Q: How can a nanobody cover exposed hydrophobic side chains while also accommodating a loop rich in arginine? That is the problem at this site on a ThiS family protein.

The target is: MPRVLFTPQLKRFTETPEVQTPATTLRAALEAAFAVNPRLRGYVLDDQGHMRPNVVAFIDGRRCQDRVLMDDTLRPDSTVHVLQALSGG

The starting nanobody is: ELQLVESGGGLVQAGGSLTVSCAASGDTDSIILMGWSRQAPGKERELVAEIDSDGDTRYADTVKGRFTISRDNAKNTLYLQMNSLKPEDTAMYYCAAITLDPDYEYYEHWGQGTQVTVSG

Predicted starting complex, target first:
Amino acid sequence: MPRVLFTPQLKRFTETPEVQTPATTLRAALEAAFAVNPRLRGYVLDDQGHMRPNVVAFIDGRRCQDRVLMDDTLRPDSTVHVLQALSGG
Amino acid sequence: ELQLVESGGGLVQAGGSLTVSCAASGDTDSIILMGWSRQAPGKERELVAEIDSDGDTRYADTVKGRFTISRDNAKNTLYLQMNSLKPEDTAMYYCAAITLDPDYEYYEHWGQGTQVTVSG
């Protein structure tokens, strides 16, 4: 199952669980993580549900570029890393 | 260990242009993302531009069309070409990089910054 991981930078603000999910897209995987800790949503997504400018997601080491749909495909063994990046951390 | 050193900041007239540079040295092979952020006095640091290992770029809306991020493959040097500068572009400009180590650990690295001042 795909794994969703958040970096330690977010631990300053809220719980950052490692989440395993049967999701097949980035958005679905992120929503699974938000179901575990709803406070994560505000740190990752804006009010329109788009990825915030200071957030970067990597799927298996490759940067996700679509910040609106986030329909990037996940393999069953994919790892998703979500970071607050380049914003002064 | 990765080191980032910015240069090229200075005073420039509104409407002018300036290029800032960031020399990366050390463990440069682990870099998966580089970029520029800026911080004006009394404001939070904000992303300006980033470039990944595939060469794909992203820009803040406030600089899109005016700024260009690029990388010199031969020298591990990151550039930010700033055109049509405005007084609100006045800030300390920081080079940053993300590295991925063999354990899938992500690390963020920062330079000390270079000042850009745009006078009206």

A: It has to combine nonpolar packing with partners for charged and polar groups. All structures and binding outcomes here are computed predictions, with nothing measured experimentally. Residues are numbered sequentially along each chain, not by an antibody scheme.

Q: In the binder's CDR2, Arg58 hydrogen-bonds to the target's Pro53 backbone and lies against its Arg67, close to the like charges of Arg63 and Arg67. What does Arg58Leu do?

A: The mutant scores below the starting design and has no reliable pose. Losing the hydrogen bond may outweigh any relief from repulsion.

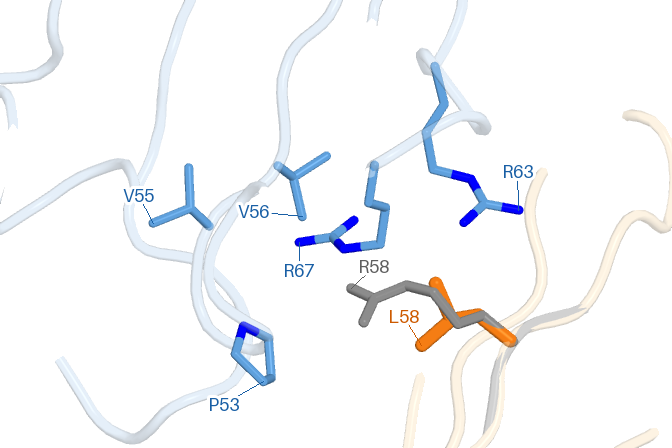
Arg58Leu overlaid on the earlier pose, with the old side chain gray, the new one orange, and target residues including Pro53, Arg63 and Arg67 blue. The close-ups each come from a single predicted structure, whose polar contacts are dashed; the text counts only contacts that most of the models share.

Q: Ile32 in CDR1 rests against target Phe58. How does Ile32Val fare?

A: It scores above the start and becomes the best design so far. Valine keeps the Phe58 contact, while binder Tyr104 loses its packing against target His81. These contacts do not explain the gain.

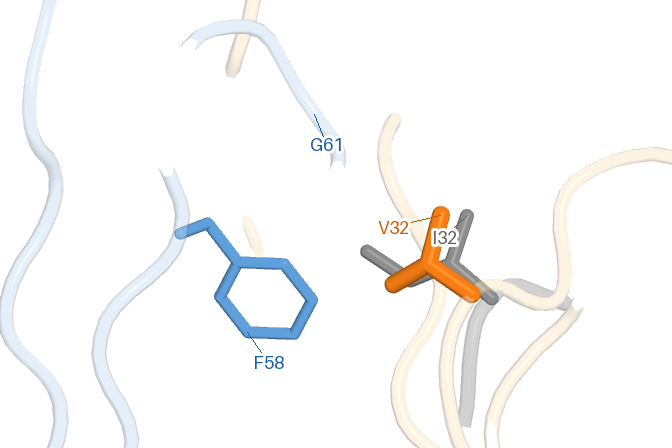
Ile32Val beside target Phe58 and Gly61.

Q: Ala96 in CDR3 only grazes target Leu86. What about Ala96Met?

A: Predicted binding is far weaker, with no dependable pose. There is probably too little room for methionine beside Leu86.

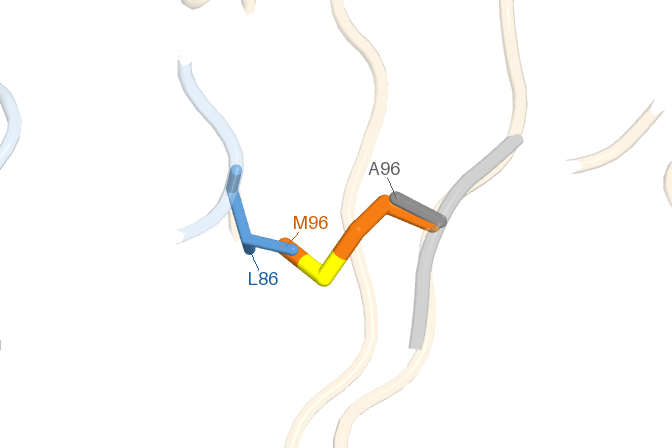
Ala96Met overlaid on the earlier pose, near target Leu86.

Q: Asp52 in CDR2 forms a salt bridge with target Arg63, and Ile98 in CDR3 contacts target Ala85 and Leu86. What if Asp52Arg and Ile98Met come with Val32Ile and Arg58Gln?

A: The calculation strongly disfavors this mutant and cannot place it reliably. A positive charge facing Arg63 is a plausible cause, though no substitution is isolated.

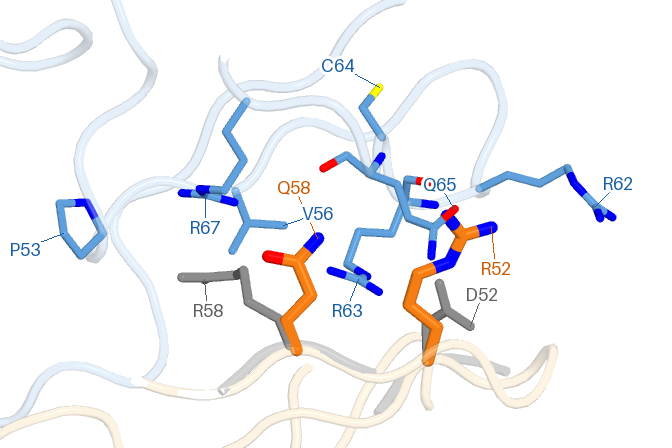
Arg58Gln and Asp52Arg overlaid on the earlier pose, near target Pro53, Arg63 and Arg67.

Q: Glu50 in CDR2 also pairs with target Arg63. How does Glu50Val do alongside Arg58Lys?

A: The pair scores below the best design so far, and its pose is uncertain. Valine cannot form the salt bridge, and lysine may not reproduce arginine's hydrogen bond, so either could contribute.

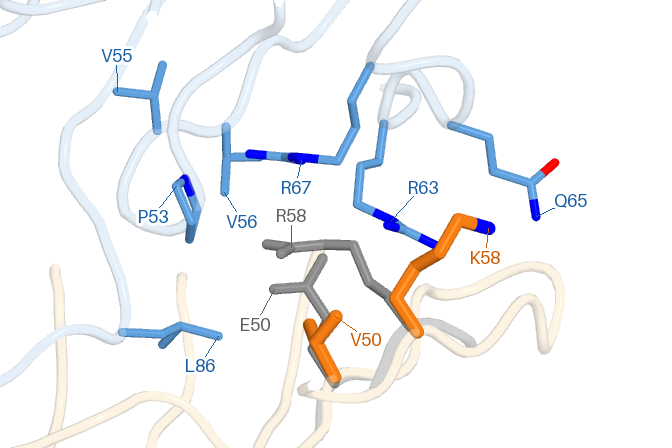
Arg58Lys and Glu50Val overlaid on the earlier pose, near target Pro53, Arg63 and Arg67.

Q: Gly35 in CDR1 just reaches target Leu86, while Asp56 in CDR2 hydrogen-bonds to target Gln65 and, through its backbone, Arg63. What follows from Gly35Met and Asp56Tyr with Val32Thr and Asp52Gln?

A: The mutant is predicted to bind much more weakly, and no clear arrangement emerges. Added bulk and the loss of acidic groups are both possible causes.

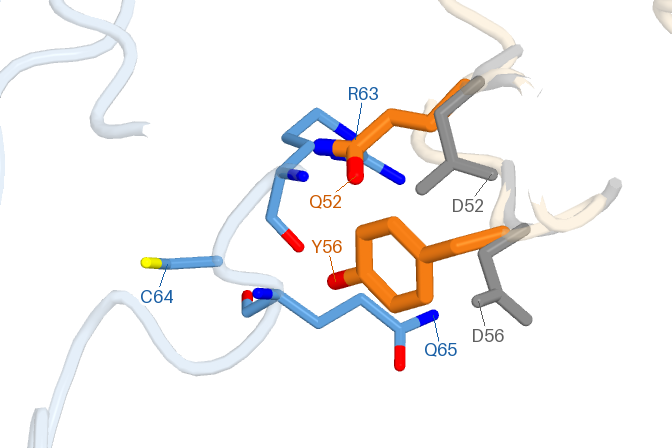
Asp56Tyr and Asp52Gln overlaid on the earlier pose, near target Arg63 and Gln65.

Q: What about Arg58Phe, at the position lying against target Arg67?

A: It scores far below the best design so far, without a trustworthy pose. Aromatic rings can stack on arginine, but phenylalanine, like leucine, has no side-chain donor for the target's Pro53 backbone, which may matter more.

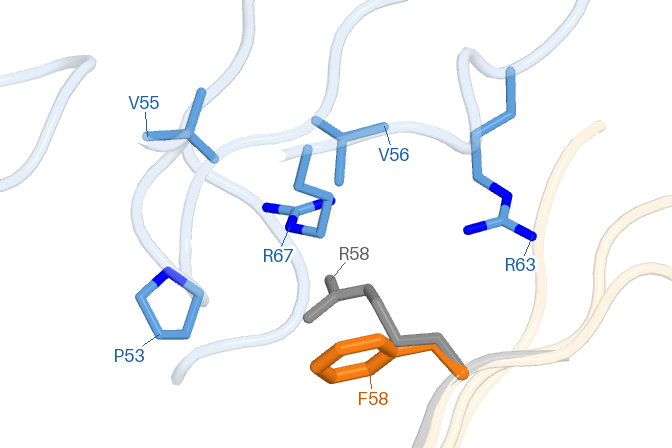
Arg58Phe overlaid on the earlier pose, near target Pro53, Arg63 and Arg67.

Q: And Asp56Asn, where the binder meets target Arg63 and Gln65?

A: It scores about the same, so Asp56 stays. Asparagine keeps the hydrogen bonds and packing, suggesting that the charge here is dispensable.

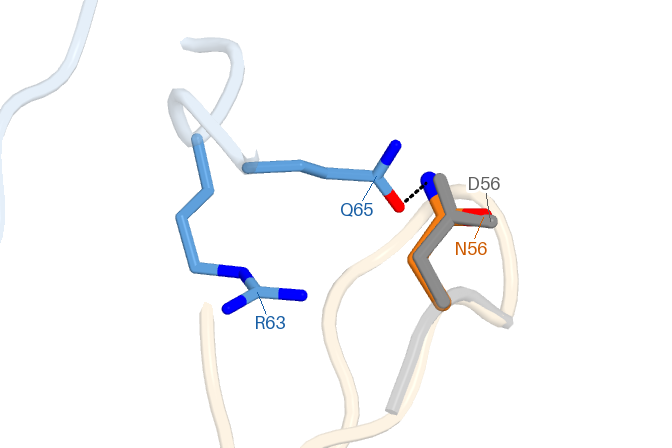
Asp56Asn beside target Arg63 and Gln65.

Q: Tyr106 in CDR3 covers target Phe58, His81 and Leu83, whereas Ser30 in CDR1 has no steady partner. How do Tyr106Phe, Ser30Asn, Val32Ile and Arg58Phe fare together?

A: They are heavily disfavored by the calculation, with the pose unresolved. Arg58Phe is very costly alone and could account for this, so little can be inferred about Tyr106Phe.

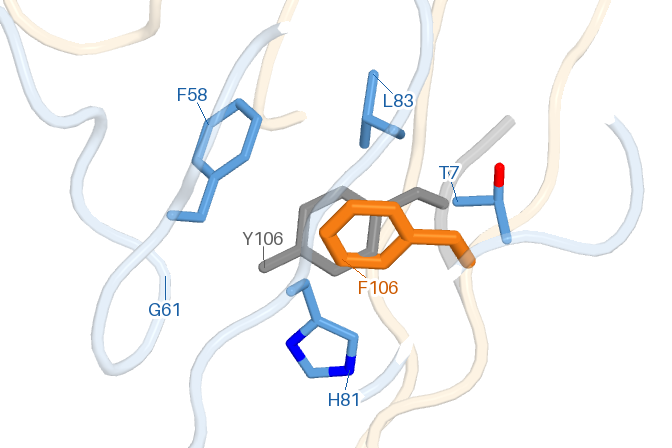
Tyr106Phe beside target Phe58, His81 and Leu83.

Q: Thr57 in CDR2 brushes target Arg63 and Gln65, and Tyr104 in CDR3 now scarcely meets target His81. What do Thr57Ile and Tyr104Asp do?

A: This mutant is predicted to bind more tightly, and both substitutions join Val32 in the best design so far. Asp104 makes a backbone hydrogen bond to His81, while Ile57 only skims Arg63. The new bond may explain the gain, but the two effects are not separated.

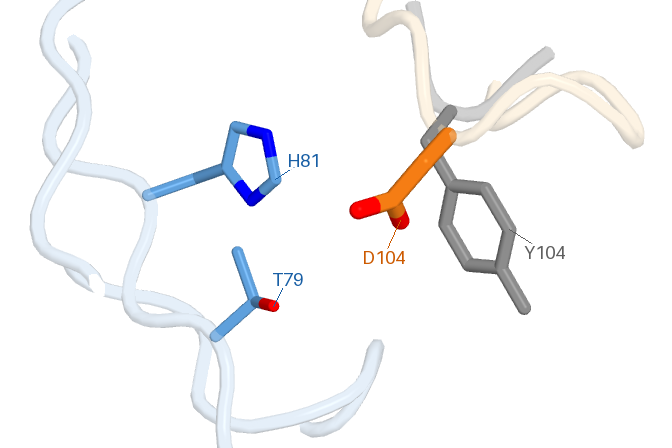
Tyr104Asp beside target Thr79 and His81.

Q: Leu33 in CDR1 contacts target Val56, Phe58 and Arg63, and Glu108 in CDR3 hydrogen-bonds to the target's Leu86 backbone. What about Leu33Tyr and Glu108Phe with Asp52Tyr and Tyr106Thr?

A: The combination scores far below the best design so far and has no settled pose. Losing the Asp52 salt bridge, crowding at 33 or thinner packing at 106 could each be responsible.

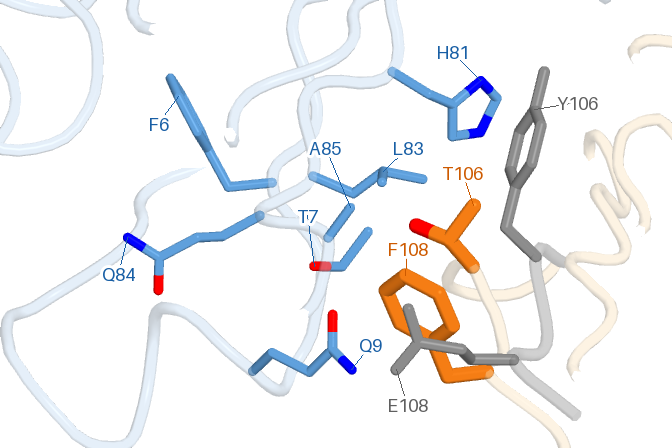
Glu108Phe and Tyr106Thr near target Gln9, His81, Leu83 and Gln84.

Q: Asp54 in CDR2 forms a salt bridge with target Arg62. What if Asp54Ile accompanies Asp52Leu, Asp56Thr and Val32Ile?

A: Binding is predicted to be far weaker, and the placement is unreliable. Stripping these acids from CDR2 probably leaves the target's arginines poorly compensated.

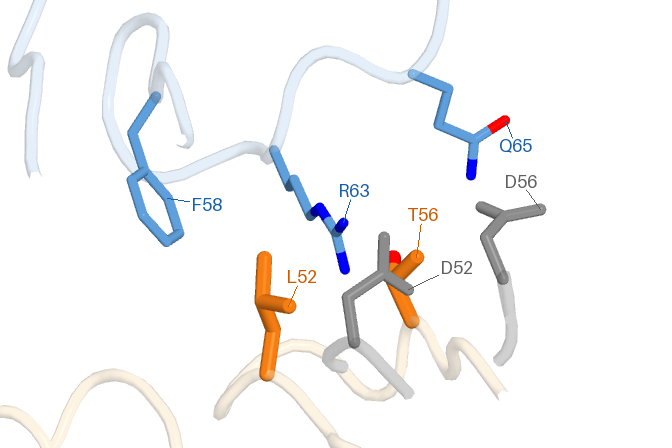
Asp52Leu and Asp56Thr near target Phe58, Arg63 and Gln65.

Q: Arg58Gly and Glu108Asp shorten residues that bond to the target backbone at Pro53 and Leu86. What is the result?

A: The calculation strongly disfavors the pair and gives no firm pose. Glycine has no side chain to offer Pro53, and aspartate may fall short of Leu86, though their shares are unknown.

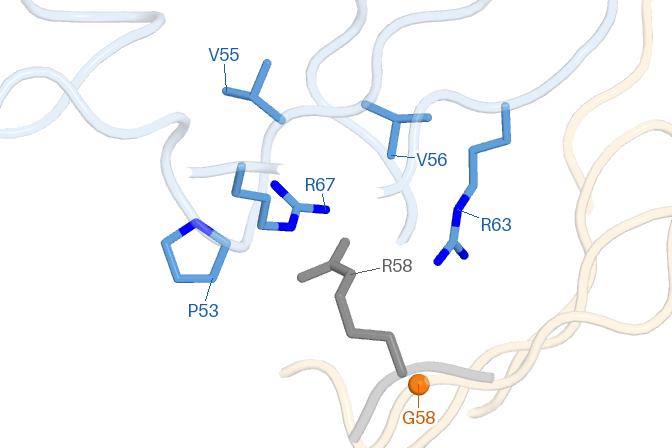
Arg58Gly near target Pro53, Arg63 and Arg67.

Q: How does Tyr106Met do, on the patch formed by target Phe58, His81 and Leu83?

A: It is favored by the calculation and carried forward. Methionine covers the same residues. Elsewhere, binder Ala96 settles against target Leu86 and binder Asp104 gains a salt bridge with target Arg3, while binder Ile98 loses target Ala85. A flexible side chain may let CDR3 seat differently.

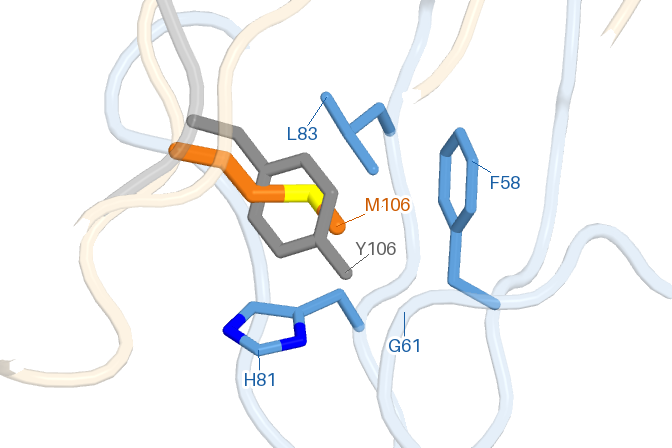
Tyr106Met beside target Phe58, His81 and Leu83.

Q: What if Met106Tyr reverses that, while Glu108Ser replaces the residue bonded to target Leu86?

A: The mutant scores below the best design so far. Tyr106 covers the same patch, but Ser108 lacks the backbone bond and hardly reaches target Gln84. The salt bridge to target Arg3 also disappears, and either loss could matter.

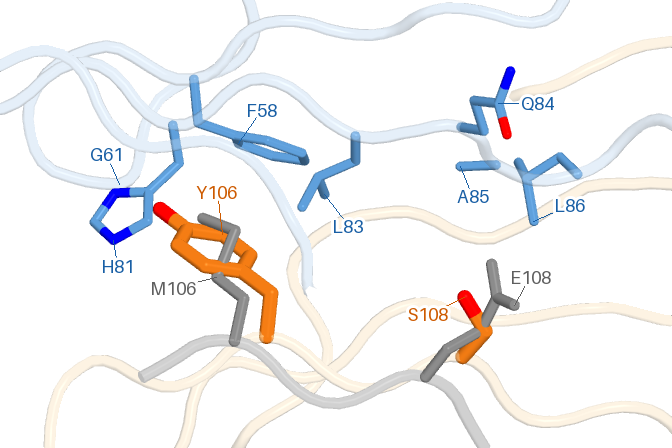
Met106Tyr and Glu108Ser near target Phe58, His81, Gln84 and Leu86.

Q: And if that same glutamate changes alone, as Glu108Tyr?

A: Predicted binding is essentially unchanged, so Glu108 stays. Tyrosine lies against target Gln9, Leu83 and Leu86 and hydrogen-bonds to the Gln84 backbone, while binder Leu33 loses target Val56. The new contacts seem to offset those given up.

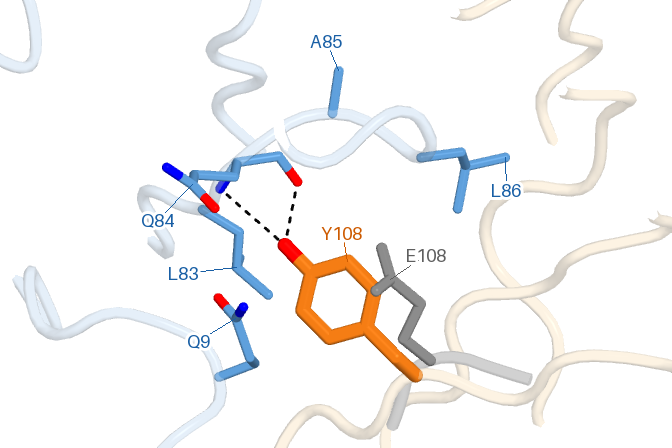
Glu108Tyr beside target Gln9, Leu83, Gln84 and Leu86.

Q: Leu100 in CDR3 makes only glancing contact with target Gly61 and His81. How does Leu100Ile fare with Gly35His, Asp52Lys and Asp54Asn?

A: This mutant scores far below the best design so far, with no convincing pose. It removes acidic partners of target Arg62 and Arg63 and adds a positive charge nearby, which probably hurts. Histidine may also crowd target Leu86.

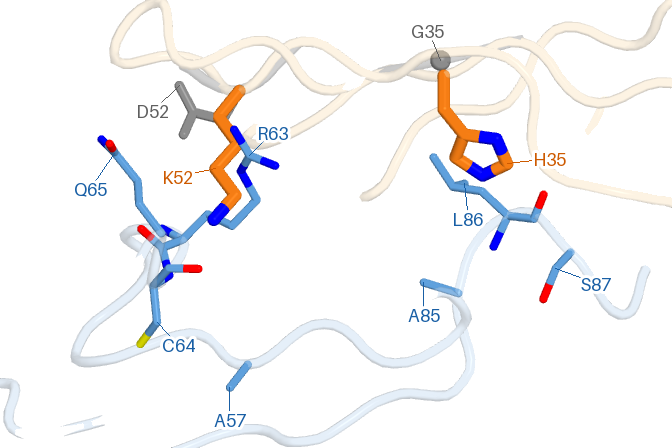
Gly35His and Asp52Lys overlaid on the earlier pose, near target Arg63, Gln65 and Leu86.

Q: What does Asp52Tyr do by itself, at the salt bridge with target Arg63?

A: The mutant is predicted to bind far more weakly and cannot be placed with confidence. This isolates position 52 and suggests that it needs a small acidic side chain, consistent with every combination that replaces it.

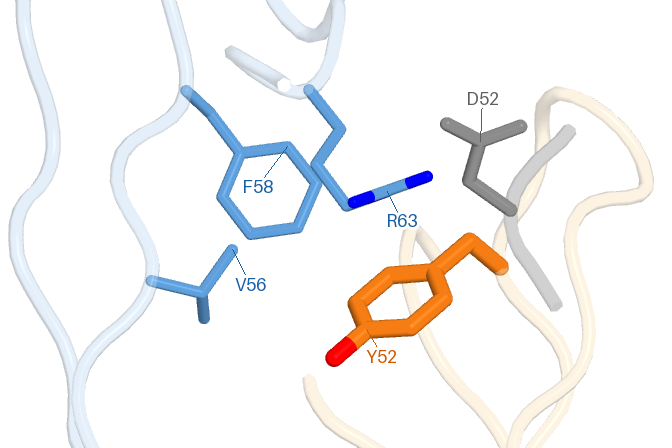
Asp52Tyr near target Val56, Phe58 and Arg63.

Q: Binder Asp104 currently bonds to target Arg3 and His81, and Leu100 sits loosely by target Gly61. What about Leu100Arg and Asp104Gly together with Met106Tyr and Glu108Tyr?

A: The mutant scores above the best design so far and replaces it. Arg100 lies against target Asp60 and Gly61. Tyr106 covers its familiar patch and hydrogen-bonds to the Gly61 backbone, while Tyr108 bonds to the target's Gln84 backbone and contacts Gln84 and Leu86. Gly104 gives up the aspartate's bonds.

Elsewhere, binder Leu33 trades target Val56 for Arg63, binder Ile98 gains target Phe58, and binder Asp52 takes over a hydrogen bond to target Gln65 from Asp56. Framework Ser37 loses its bond to target Leu86. Broader CDR3 packing may outweigh the losses, but no single substitution can take the credit.

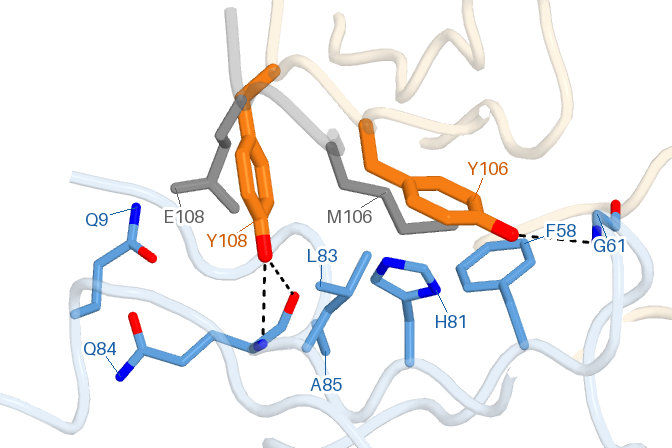
Met106Tyr and Glu108Tyr near target Phe58, Gly61, Leu83 and Gln84.

Q: Which design ranks highest overall?

A: That one, which scores far above the start and differs from it by Ile32Val, Thr57Ile, Leu100Arg, Tyr104Gly and Glu108Tyr. Its interface is predicted with confidence.

Its sequence is: ELQLVESGGGLVQAGGSLTVSCAASGDTDSIVLMGWSRQAPGKERELVAEIDSDGDIRYADTVKGRFTISRDNAKNTLYLQMNSLKPEDTAMYYCAAITRDPDGEYYYHWGQGTQVTVSG

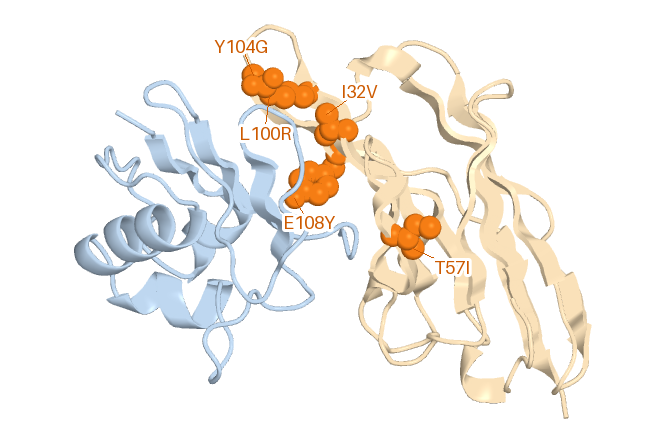
The final complex, with the target pale blue, the binder pale orange and side chains that differ from the start as orange spheres.

Q: What does this target want from a binder?

A: The predictions favor an acidic CDR2 facing the arginine loop, with Glu50, Asp52 and Asp56 at target Arg63 and Asp54 at target Arg62. The evidence is strongest for Asp52, whereas position 56 accepts asparagine. They also favor Arg58 despite its positive neighbors, probably for its bond to the target's Pro53 backbone.

Over target Phe58, Leu83 and Leu86, the favored binder surface is nonpolar: Val32, Leu33, Ile98 and a small Ala96. Methionine or tyrosine serves at 106, depending on the surrounding residues, and 108 suits glutamate or tyrosine, both long enough to hydrogen-bond to the target backbone. Arg100 extends the contact in the top design, and framework Arg45, Leu47 and Trp110 cradle the target's tail from Leu86 to Gly88.

The predictions argue against bulk at 96, hydrophobic replacements at 58, and trading the acid at 52 for an aromatic ring. Combinations that strip negative charge from CDR2, or reverse it, are consistently disfavored.